The target is a lysozyme inhibitor LprI-like N-terminal domain-containing protein from Sphingobium.

Target sequence: MPVSAYAASCDAPRNGFDNVYCFAKVYMDLDRQLNENYVALMKLLNPAQKQVLRDGQRGWIAARDKQCYRSEGNSNAVNIDCALSTTRGRIQFLSDRLAECRGTGCNLSKLGRVGDS

Starting nanobody (the binder), numbered sequentially along its chain: QVQLVESGGGLVQAGGSLRLSCAASGITGRLVATGWYRQAPGKERELVAGIIDLLNGSYYADSVKGRFTISRDNAKNTVYLQMNSLKPEDTAVYYCAALIDRRGLPPYWGQGTQVTVSS

Computed backbone of the complex, before any changes:
């Protein structure tokens, strides 16, 4: 049985469906990794530190949305490359914070960071 | 098993409007992306618009931006394509497709609905 009806490559999409389909598959994996890192980090934090991280994550979501979305008529169009890049950066940010908490100790000044990823 | 049923196609004069519906049933997982494709006689199938559920965002082909709007009613598991300011070049069979959050599965396709725009 065919695995895909369109059989298009994700390296060089020929139409918007291929691009959206490939993006959706890649982003599912990134979203999962982001959540896993966030949950793992939360488990190592005390209540005050959890609140700092929570606020930072909400701020990051807002910054990503401002950077990657654009109103076009009655729709909210997304720049998919922007969404991938910013999410990869946040995964790395959380991974770095996780390594710190497991090593020398959590750094509150870094834990609440929103931008520059 | 997932089934996608399109409806709302028909004959309309240029400048008119149509609203296509794609009703999904049998979904056993999370929708990841849903889109509308169209195929005109003698042409390749092309994406018209899509919803990317993980981002709450939409994607539109340049040829339909500002004229078409994709939306979803989650209570009804139905995706809509509002088509305004229709042109004869919009004449095609319109297909709904959906990707479910299960690895290795291809997109599901509907049967298609004909849209004909007369000048």
């Amino acid at each position: 049985m065919p695995v895909s009806a369109y059989a298009a490559s994700c390296d060089a999409p020929r139409n918007g469906f291929d691009n959206v389909y490939c993006f959706a598959k890649v982003y599912m994996d990134l979203d999962r990794q982001l959540n896993e890192n966030y949950v793992a980090l939360m488990k190592l934090l005390n209540p005050a530190q959890k609140q700092v991280l929570r606020d930072g994550q909400r701020g990051w979501i807002a910054a990503r949305d401002k950077q990657c979305y654009r109103s076009e008529g009655n729709s909210n169009a997304v720049n998919i490359d922007c969404a991938l890049s910013t999410t990869r950066g946040r995964i790395q940010f959380l991974s770095d914070r996780l390594a710190e908490c497991r090593g020398t100790g959590c750094n509150l000044s870094k834990l609440g960071r929103v931008g520059d990823s | 098993q997932v089934q996608l049923v399109e409806s709302g196609g028909g004959l309309v004069q240029a400048g008119g409007s149509l609203r296509l519906s794609c009703a999904a049933s049998g979904i056993t997982g999370r929708l990841v992306a849903t889109g509308w494709y169209r195929q005109a006689p003698g042409k390749e199938r092309e994406l018209v618009a899509g919803i990317i559920d993980l981002l709450n965002g939409s994607y539109y082909a340049d040829s339909v931006k500002g004229r078409f709007t994709i939306s979803r009613d989650n209570a009804k598991n139905t995706v809509y394509l509002q088509m305004n300011s229709l042109k004869p070049e919009d004449t095609a069979v319109y297909y709904c497709a959906a990707l479910i959050d299960r690895r290795g599965l291809p997109p599901y396709w509907g049967q298609g609905t004909q849209v004909t725009v007369s000048s």

All structures and binding effects described here are computed predictions, not measurements.

## Mutant 1: CDR2

If p.Ile52Asn/p.Ser58Thr is introduced, the predicted verdict is impairment. In the starting design, our first template, binder Ile52 packs against target Phe23, while binder Ser58 forms backbone hydrogen bonds with target Asn76 and Val78. The mutant cannot be placed reliably. Polar asparagine may suit the aromatic surface poorly, but the two substitutions are not separated here.

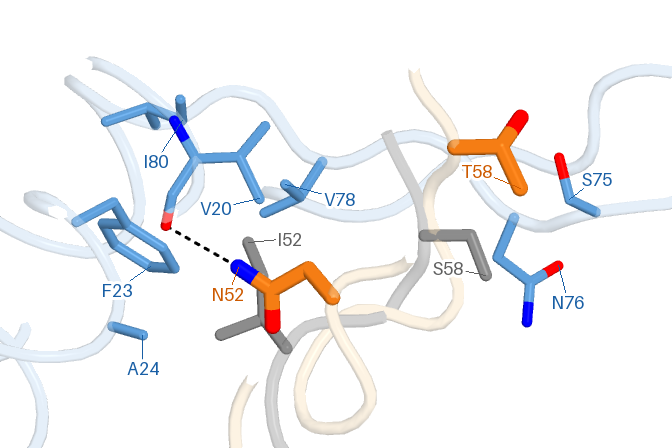
p.Ile52Asn/p.Ser58Thr near target Phe23, Asn76 and Val78, with old side chains gray, new ones orange and target residues blue. Throughout, dashed lines are the polar contacts of just the one model drawn; the text goes by what most predictions agree on, which may be fewer bonds.

## Mutant 2: CDR2

p.Ser58His makes predicted binding about the same. Histidine keeps the backbone bonds and adds packing and a hydrogen bond to target Asn76. The main chain probably does the important work here, and the template stays.

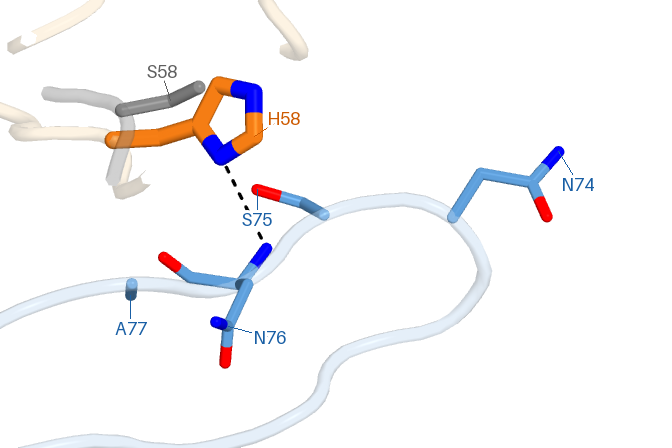
p.Ser58His beside target Ser75 and Asn76.

## Mutant 3: CDR2 and CDR3

Relative to the template, p.Ser58Thr/p.Pro106Met strengthens the predicted association. Binder Thr58 preserves the backbone bonds. Binder Pro106 only grazes target Val3, and methionine finds no lasting partner. Elsewhere, binder Leu99 gains target Phe17 and Val20, and target Ala24 trades binder Val32 for Leu54. Better seating may explain the gain, though neither substitution can be credited alone. Both enter the template.

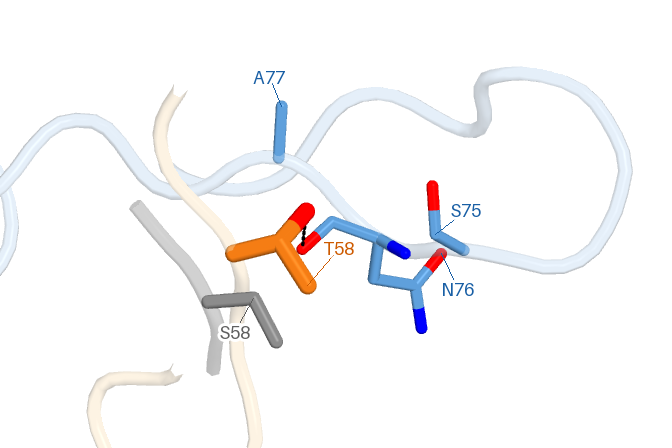
p.Ser58Thr beside target Ser75, Asn76 and Ala77.

## Mutant 4: CDR2 and CDR3

If p.Leu54Tyr/p.Leu105Met/p.Pro107Phe is introduced, the computed verdict is severe impairment. In the template, binder Leu54 lies against target Ala24, Tyr27 and Met28, binder Leu105 against target Tyr21, and binder Pro107 against target Phe17. No dependable complex emerges. The new aromatic rings may crowd this helical face, but the blame cannot be divided.

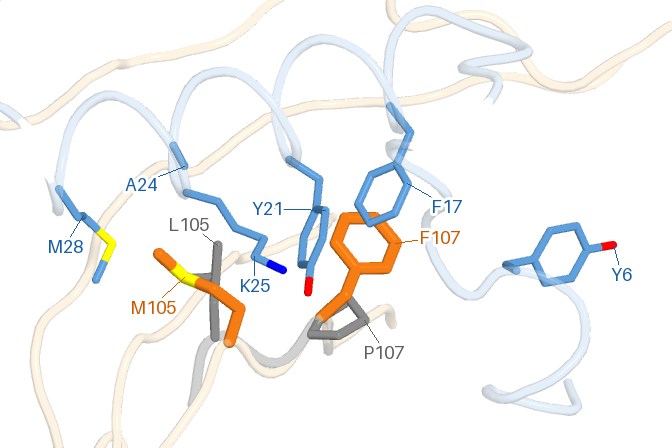
p.Leu105Met/p.Pro107Phe laid onto the template's pose, near target Phe17 and Tyr21.

## Mutant 5: CDR2

p.Gly57Trp makes modelled binding weaker. Glycine scarcely reaches the target, whereas tryptophan hydrogen-bonds to target Asp65 and packs against Asp65, Cys68, Tyr69, Val78 and Ala83. Binder Arg30 also gains a salt bridge to target Asp31. However, binder Leu55 loses its hold on target Tyr69 and Val78, and binder Leu54 leaves target Ala24. Accommodating the ring may cost more than it returns in this template.

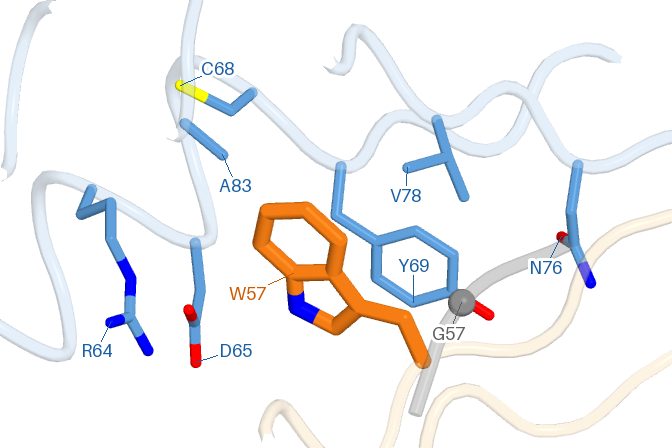
p.Gly57Trp among target Asp65, Cys68, Tyr69 and Val78.

## Mutant 6: CDR2

Relative to the template, p.Ile52Trp weakens the predicted association. The larger side chain extends from target Phe23 to Val20, Ala24, Val78 and Ile80, and binder Leu105 gains target Lys25 and Met28. Meanwhile, binder Leu47 and Leu54 lose target Gly16 and Ala24, respectively. Again, more contact does not guarantee a better fit.

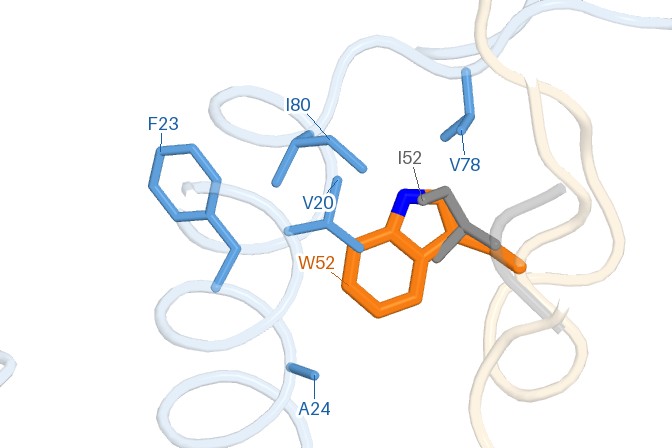
p.Ile52Trp among target Val20, Phe23, Ala24 and Val78.

## Mutant 7: CDR3

If p.Leu99Arg is introduced, the predicted verdict is severe impairment. Binder Leu99 nestles against target Phe17, Val20 and Tyr21, and with arginine the binding arrangement becomes uncertain. Burying a charge in this hydrophobic patch is probably costly.

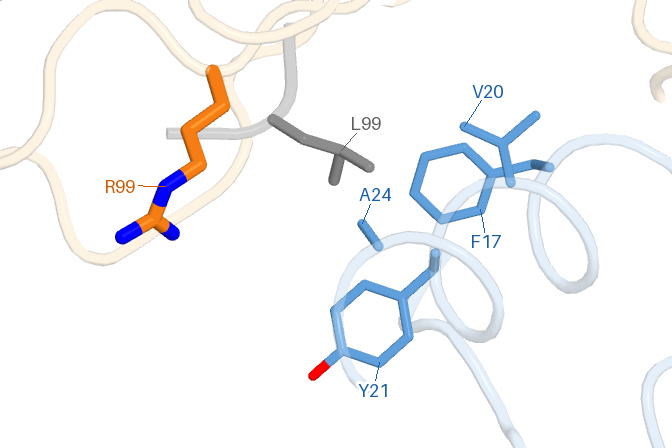
p.Leu99Arg laid onto the template's pose, near target Phe17, Val20 and Tyr21.

## Mutant 8: CDR3

p.Met106Glu makes computed binding essentially no different. Neither side chain touches the target consistently, which suggests an exposed position that tolerates charge. The template keeps methionine.

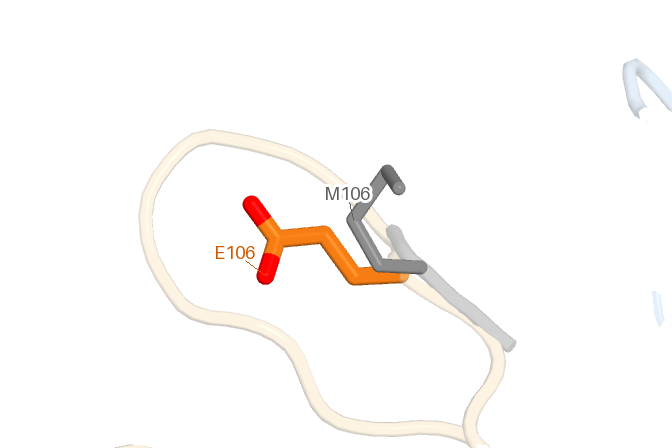
p.Met106Glu, with no target residue close enough to be drawn.

## Mutant 9: CDR1

Relative to the template, p.Arg30Leu greatly weakens the predicted association. Binder Arg30 has no persistent target contact in this template, yet the mutant cannot be positioned with confidence. The contacts do not explain this, although the arginine's reach to target Asp31 in mutant 5 hints at an electrostatic role.

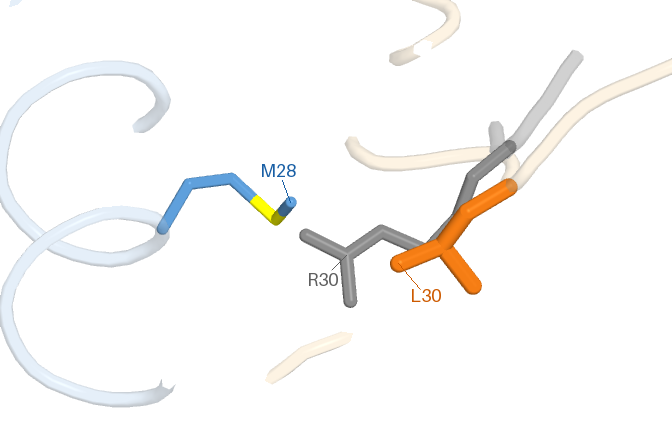
p.Arg30Leu near target Met28.

## Mutant 10: CDR1 and CDR2

If p.Val32Gly/p.Leu55Ile is introduced, the modelled verdict is severe impairment, with no trustworthy pose. Binder Val32 normally touches target Met28, while binder Leu55 packs against target Phe23, Tyr27, Val78 and Ala83. Glycine removes a side chain and isoleucine branches closer to the backbone, so either could spoil the fit.

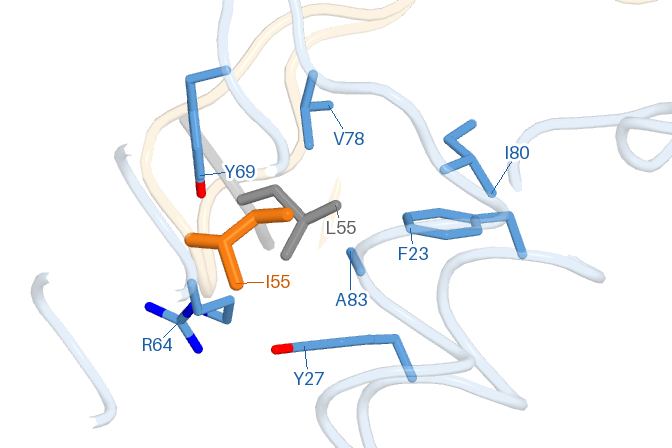
p.Leu55Ile near target Phe23, Tyr27, Val78 and Ala83.

## Mutant 11: CDR2 and CDR3

p.Ile52Trp/p.Gly57Trp/p.Asp101Glu makes predicted binding much stronger, and all three substitutions enter the template. Binder Trp52 covers target Val20, Phe23 and Ala24. Binder Trp57 hydrogen-bonds to target Asp65 and packs from Arg64 across to Val78 and Ala83. Binder Glu101 touches target Met28, as aspartate does.

The pose shifts, binder Arg30 pairs with target Asp31, and binder Val32 regains target Ala24. Each tryptophan alone is unfavorable, so they may need each other, the longer glutamate, or both. Notably, Trp52 no longer touches target Val78, perhaps leaving room for Trp57.

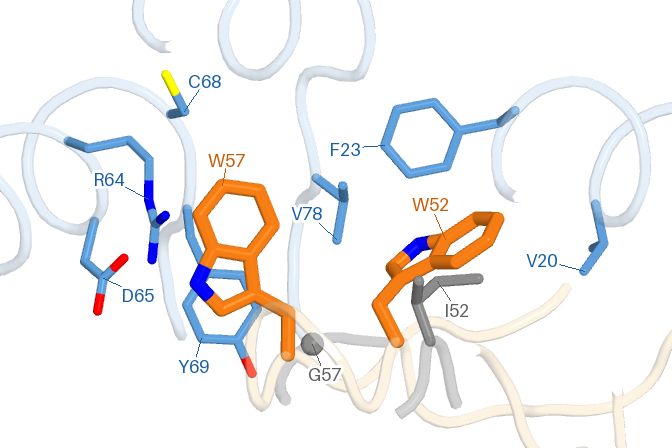
p.Ile52Trp/p.Gly57Trp with target Val20, Phe23, Asp65 and Tyr69.

## Mutant 12: CDR3

Relative to the template, p.Pro107Val sharply weakens the computed association. Binder Pro107 rests on target Phe17, and valine yields no reliable complex. Since valine is also small and hydrophobic, proline's ring shape or backbone restraint probably matters. Mutant 4 likewise gives up this proline.

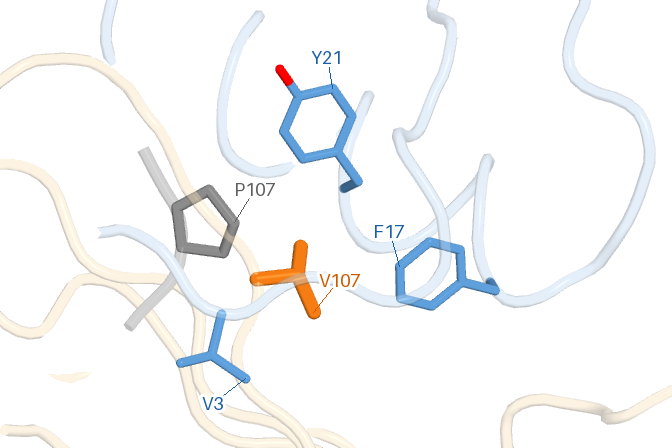
p.Pro107Val near target Phe17 and Tyr21.

## Mutant 13: CDR3

If p.Leu105Phe is introduced, the predicted verdict is severe impairment. Binder Leu105 now packs against target Tyr21, Ala24, Lys25 and Met28, and its backbone hydrogen-bonds to Tyr21. With phenylalanine the placement is uncertain, suggesting that a broad, rigid ring does not fit.

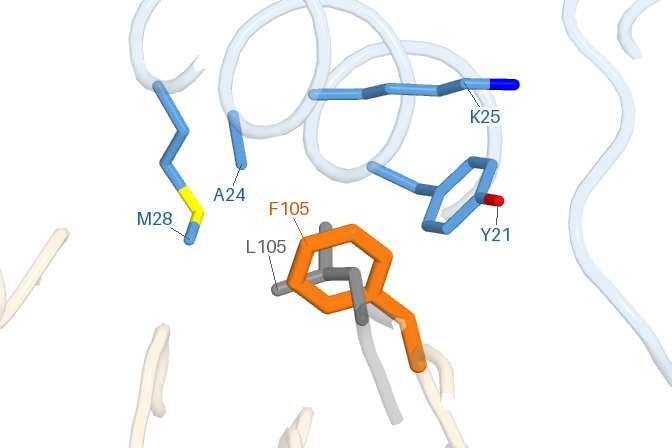
p.Leu105Phe near target Tyr21, Ala24, Lys25 and Met28.

## Mutant 14: CDR3

p.Leu105Asp makes modelled binding much weaker. Aspartate keeps the backbone bond and forms a salt bridge with target Lys25, but gives up packing on Tyr21, Ala24 and Met28. Binder Leu99 also loses target Phe17 and Val20. The ion pair apparently cannot replace this packing. Together with mutant 13, this suggests that both leucine's shape and its hydrophobicity count.

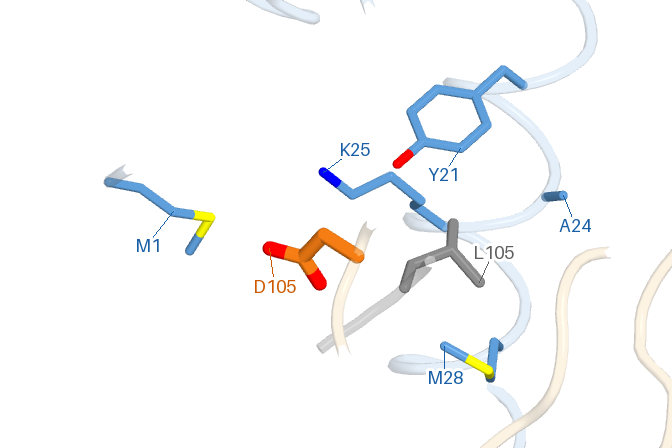
p.Leu105Asp near target Tyr21, Lys25 and Met28.

## Mutant 15: CDR2

Relative to the template, p.Tyr59Phe strengthens the predicted association and is carried forward. Both rings pack on target Val20, so the contacts do not explain the gain. Removing a hydroxyl may reduce the cost of shedding water beside a nonpolar residue.

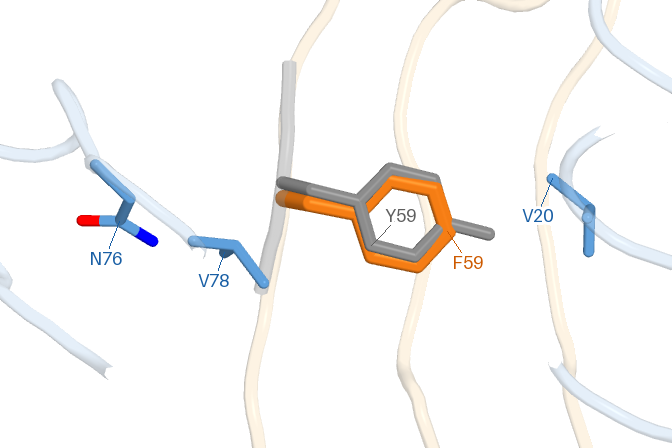
p.Tyr59Phe near target Val20, Asn76 and Val78.

## Mutant 16: CDR2

If p.Leu54Phe/p.Leu55Phe/p.Phe59Leu is introduced, the computed verdict is severe impairment. Binder position 54 keeps target Tyr27 but loses Met28 and Asp31, while position 55 retains target Phe23, Tyr27 and Arg64. Binder Leu59 leaves target Val20 and merely brushes Asn74 and Asn76. The losses implicate positions 54 and 59 without isolating either.

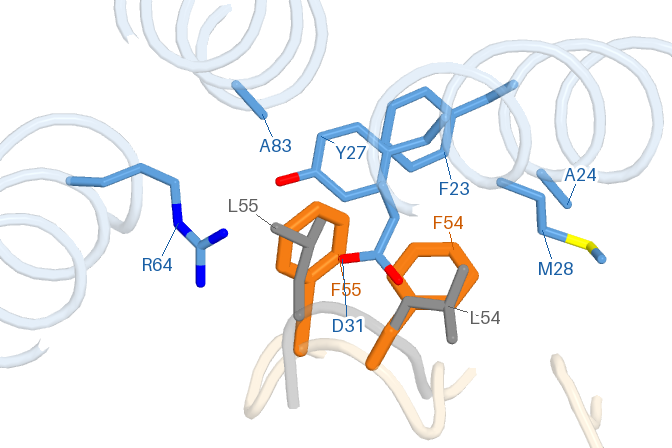
p.Leu54Phe/p.Leu55Phe near target Phe23, Tyr27, Met28 and Arg64.

## Mutant 17: CDR3

p.Met106Glu makes predicted binding stronger in this template and is kept, although it is neutral in mutant 8. Neither side chain has a stable target partner, and binder Arg30 loses a hydrogen bond to the backbone of target Met28. The contacts offer no explanation for the gain.

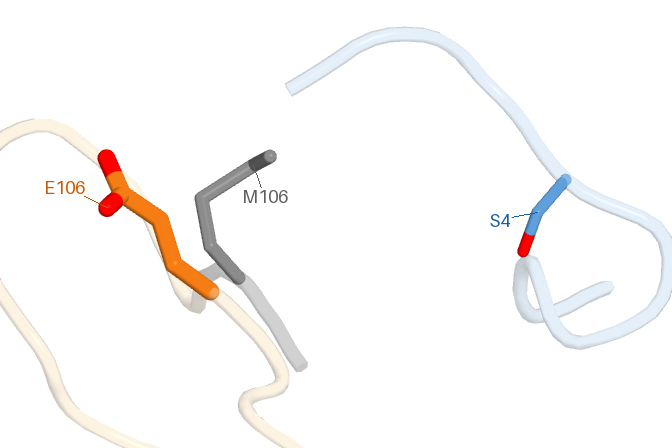
p.Met106Glu near target Ser4.

## The resulting design

Mutant 17 is the best overall, with a confidently modelled interface and far better predicted binding than the start. Against the starting sequence, it carries p.Ile52Trp/p.Gly57Trp/p.Ser58Thr/p.Tyr59Phe/p.Asp101Glu/p.Pro106Glu.

Final sequence: QVQLVESGGGLVQAGGSLRLSCAASGITGRLVATGWYRQAPGKERELVAGIWDLLNWTFYADSVKGRFTISRDNAKNTVYLQMNSLKPEDTAVYYCAALIERRGLEPYWGQGTQVTVSS

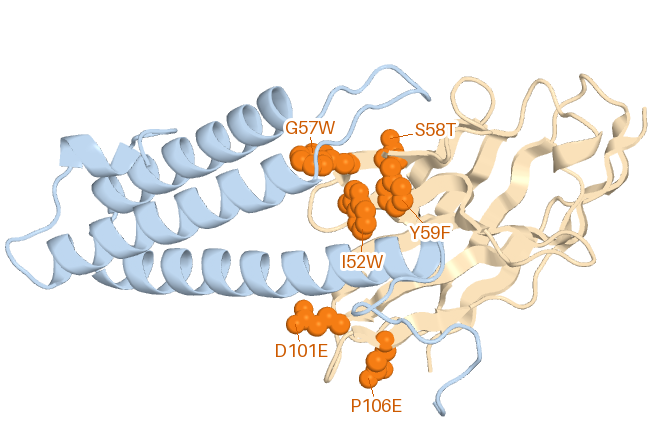
The whole final complex, with the target pale blue, the binder pale orange and side chains that differ from the start as orange spheres.

## What this target wants

The predictions favor closely fitted hydrophobic side chains along the target helix from Phe17 to Met28. The binder supplies Leu99, Leu105 and Pro107 from CDR3, Trp52, Leu54, Leu55 and Phe59 from CDR2, and Val32 from CDR1. Binder Trp57 extends the interface to target Asp65 and Tyr69, but the two tryptophans are favored only in the combination that includes Glu101.

Polar contacts frame this core. Binder Arg30 pairs with target Asp31, binder Glu101 with target Arg32, and binder Thr58 hydrogen-bonds to target Tyr69 and Asn76. Binder position 106 accepts glutamate without needing a partner.

The predictions disfavor arginine at binder position 99, aspartate or phenylalanine at 105, and loss of Arg30 or Pro107. Aromatics at 54 also fare poorly, though only tested alongside other substitutions. Overall, they favor side chains that fit together with their neighbors over those that simply add contacts.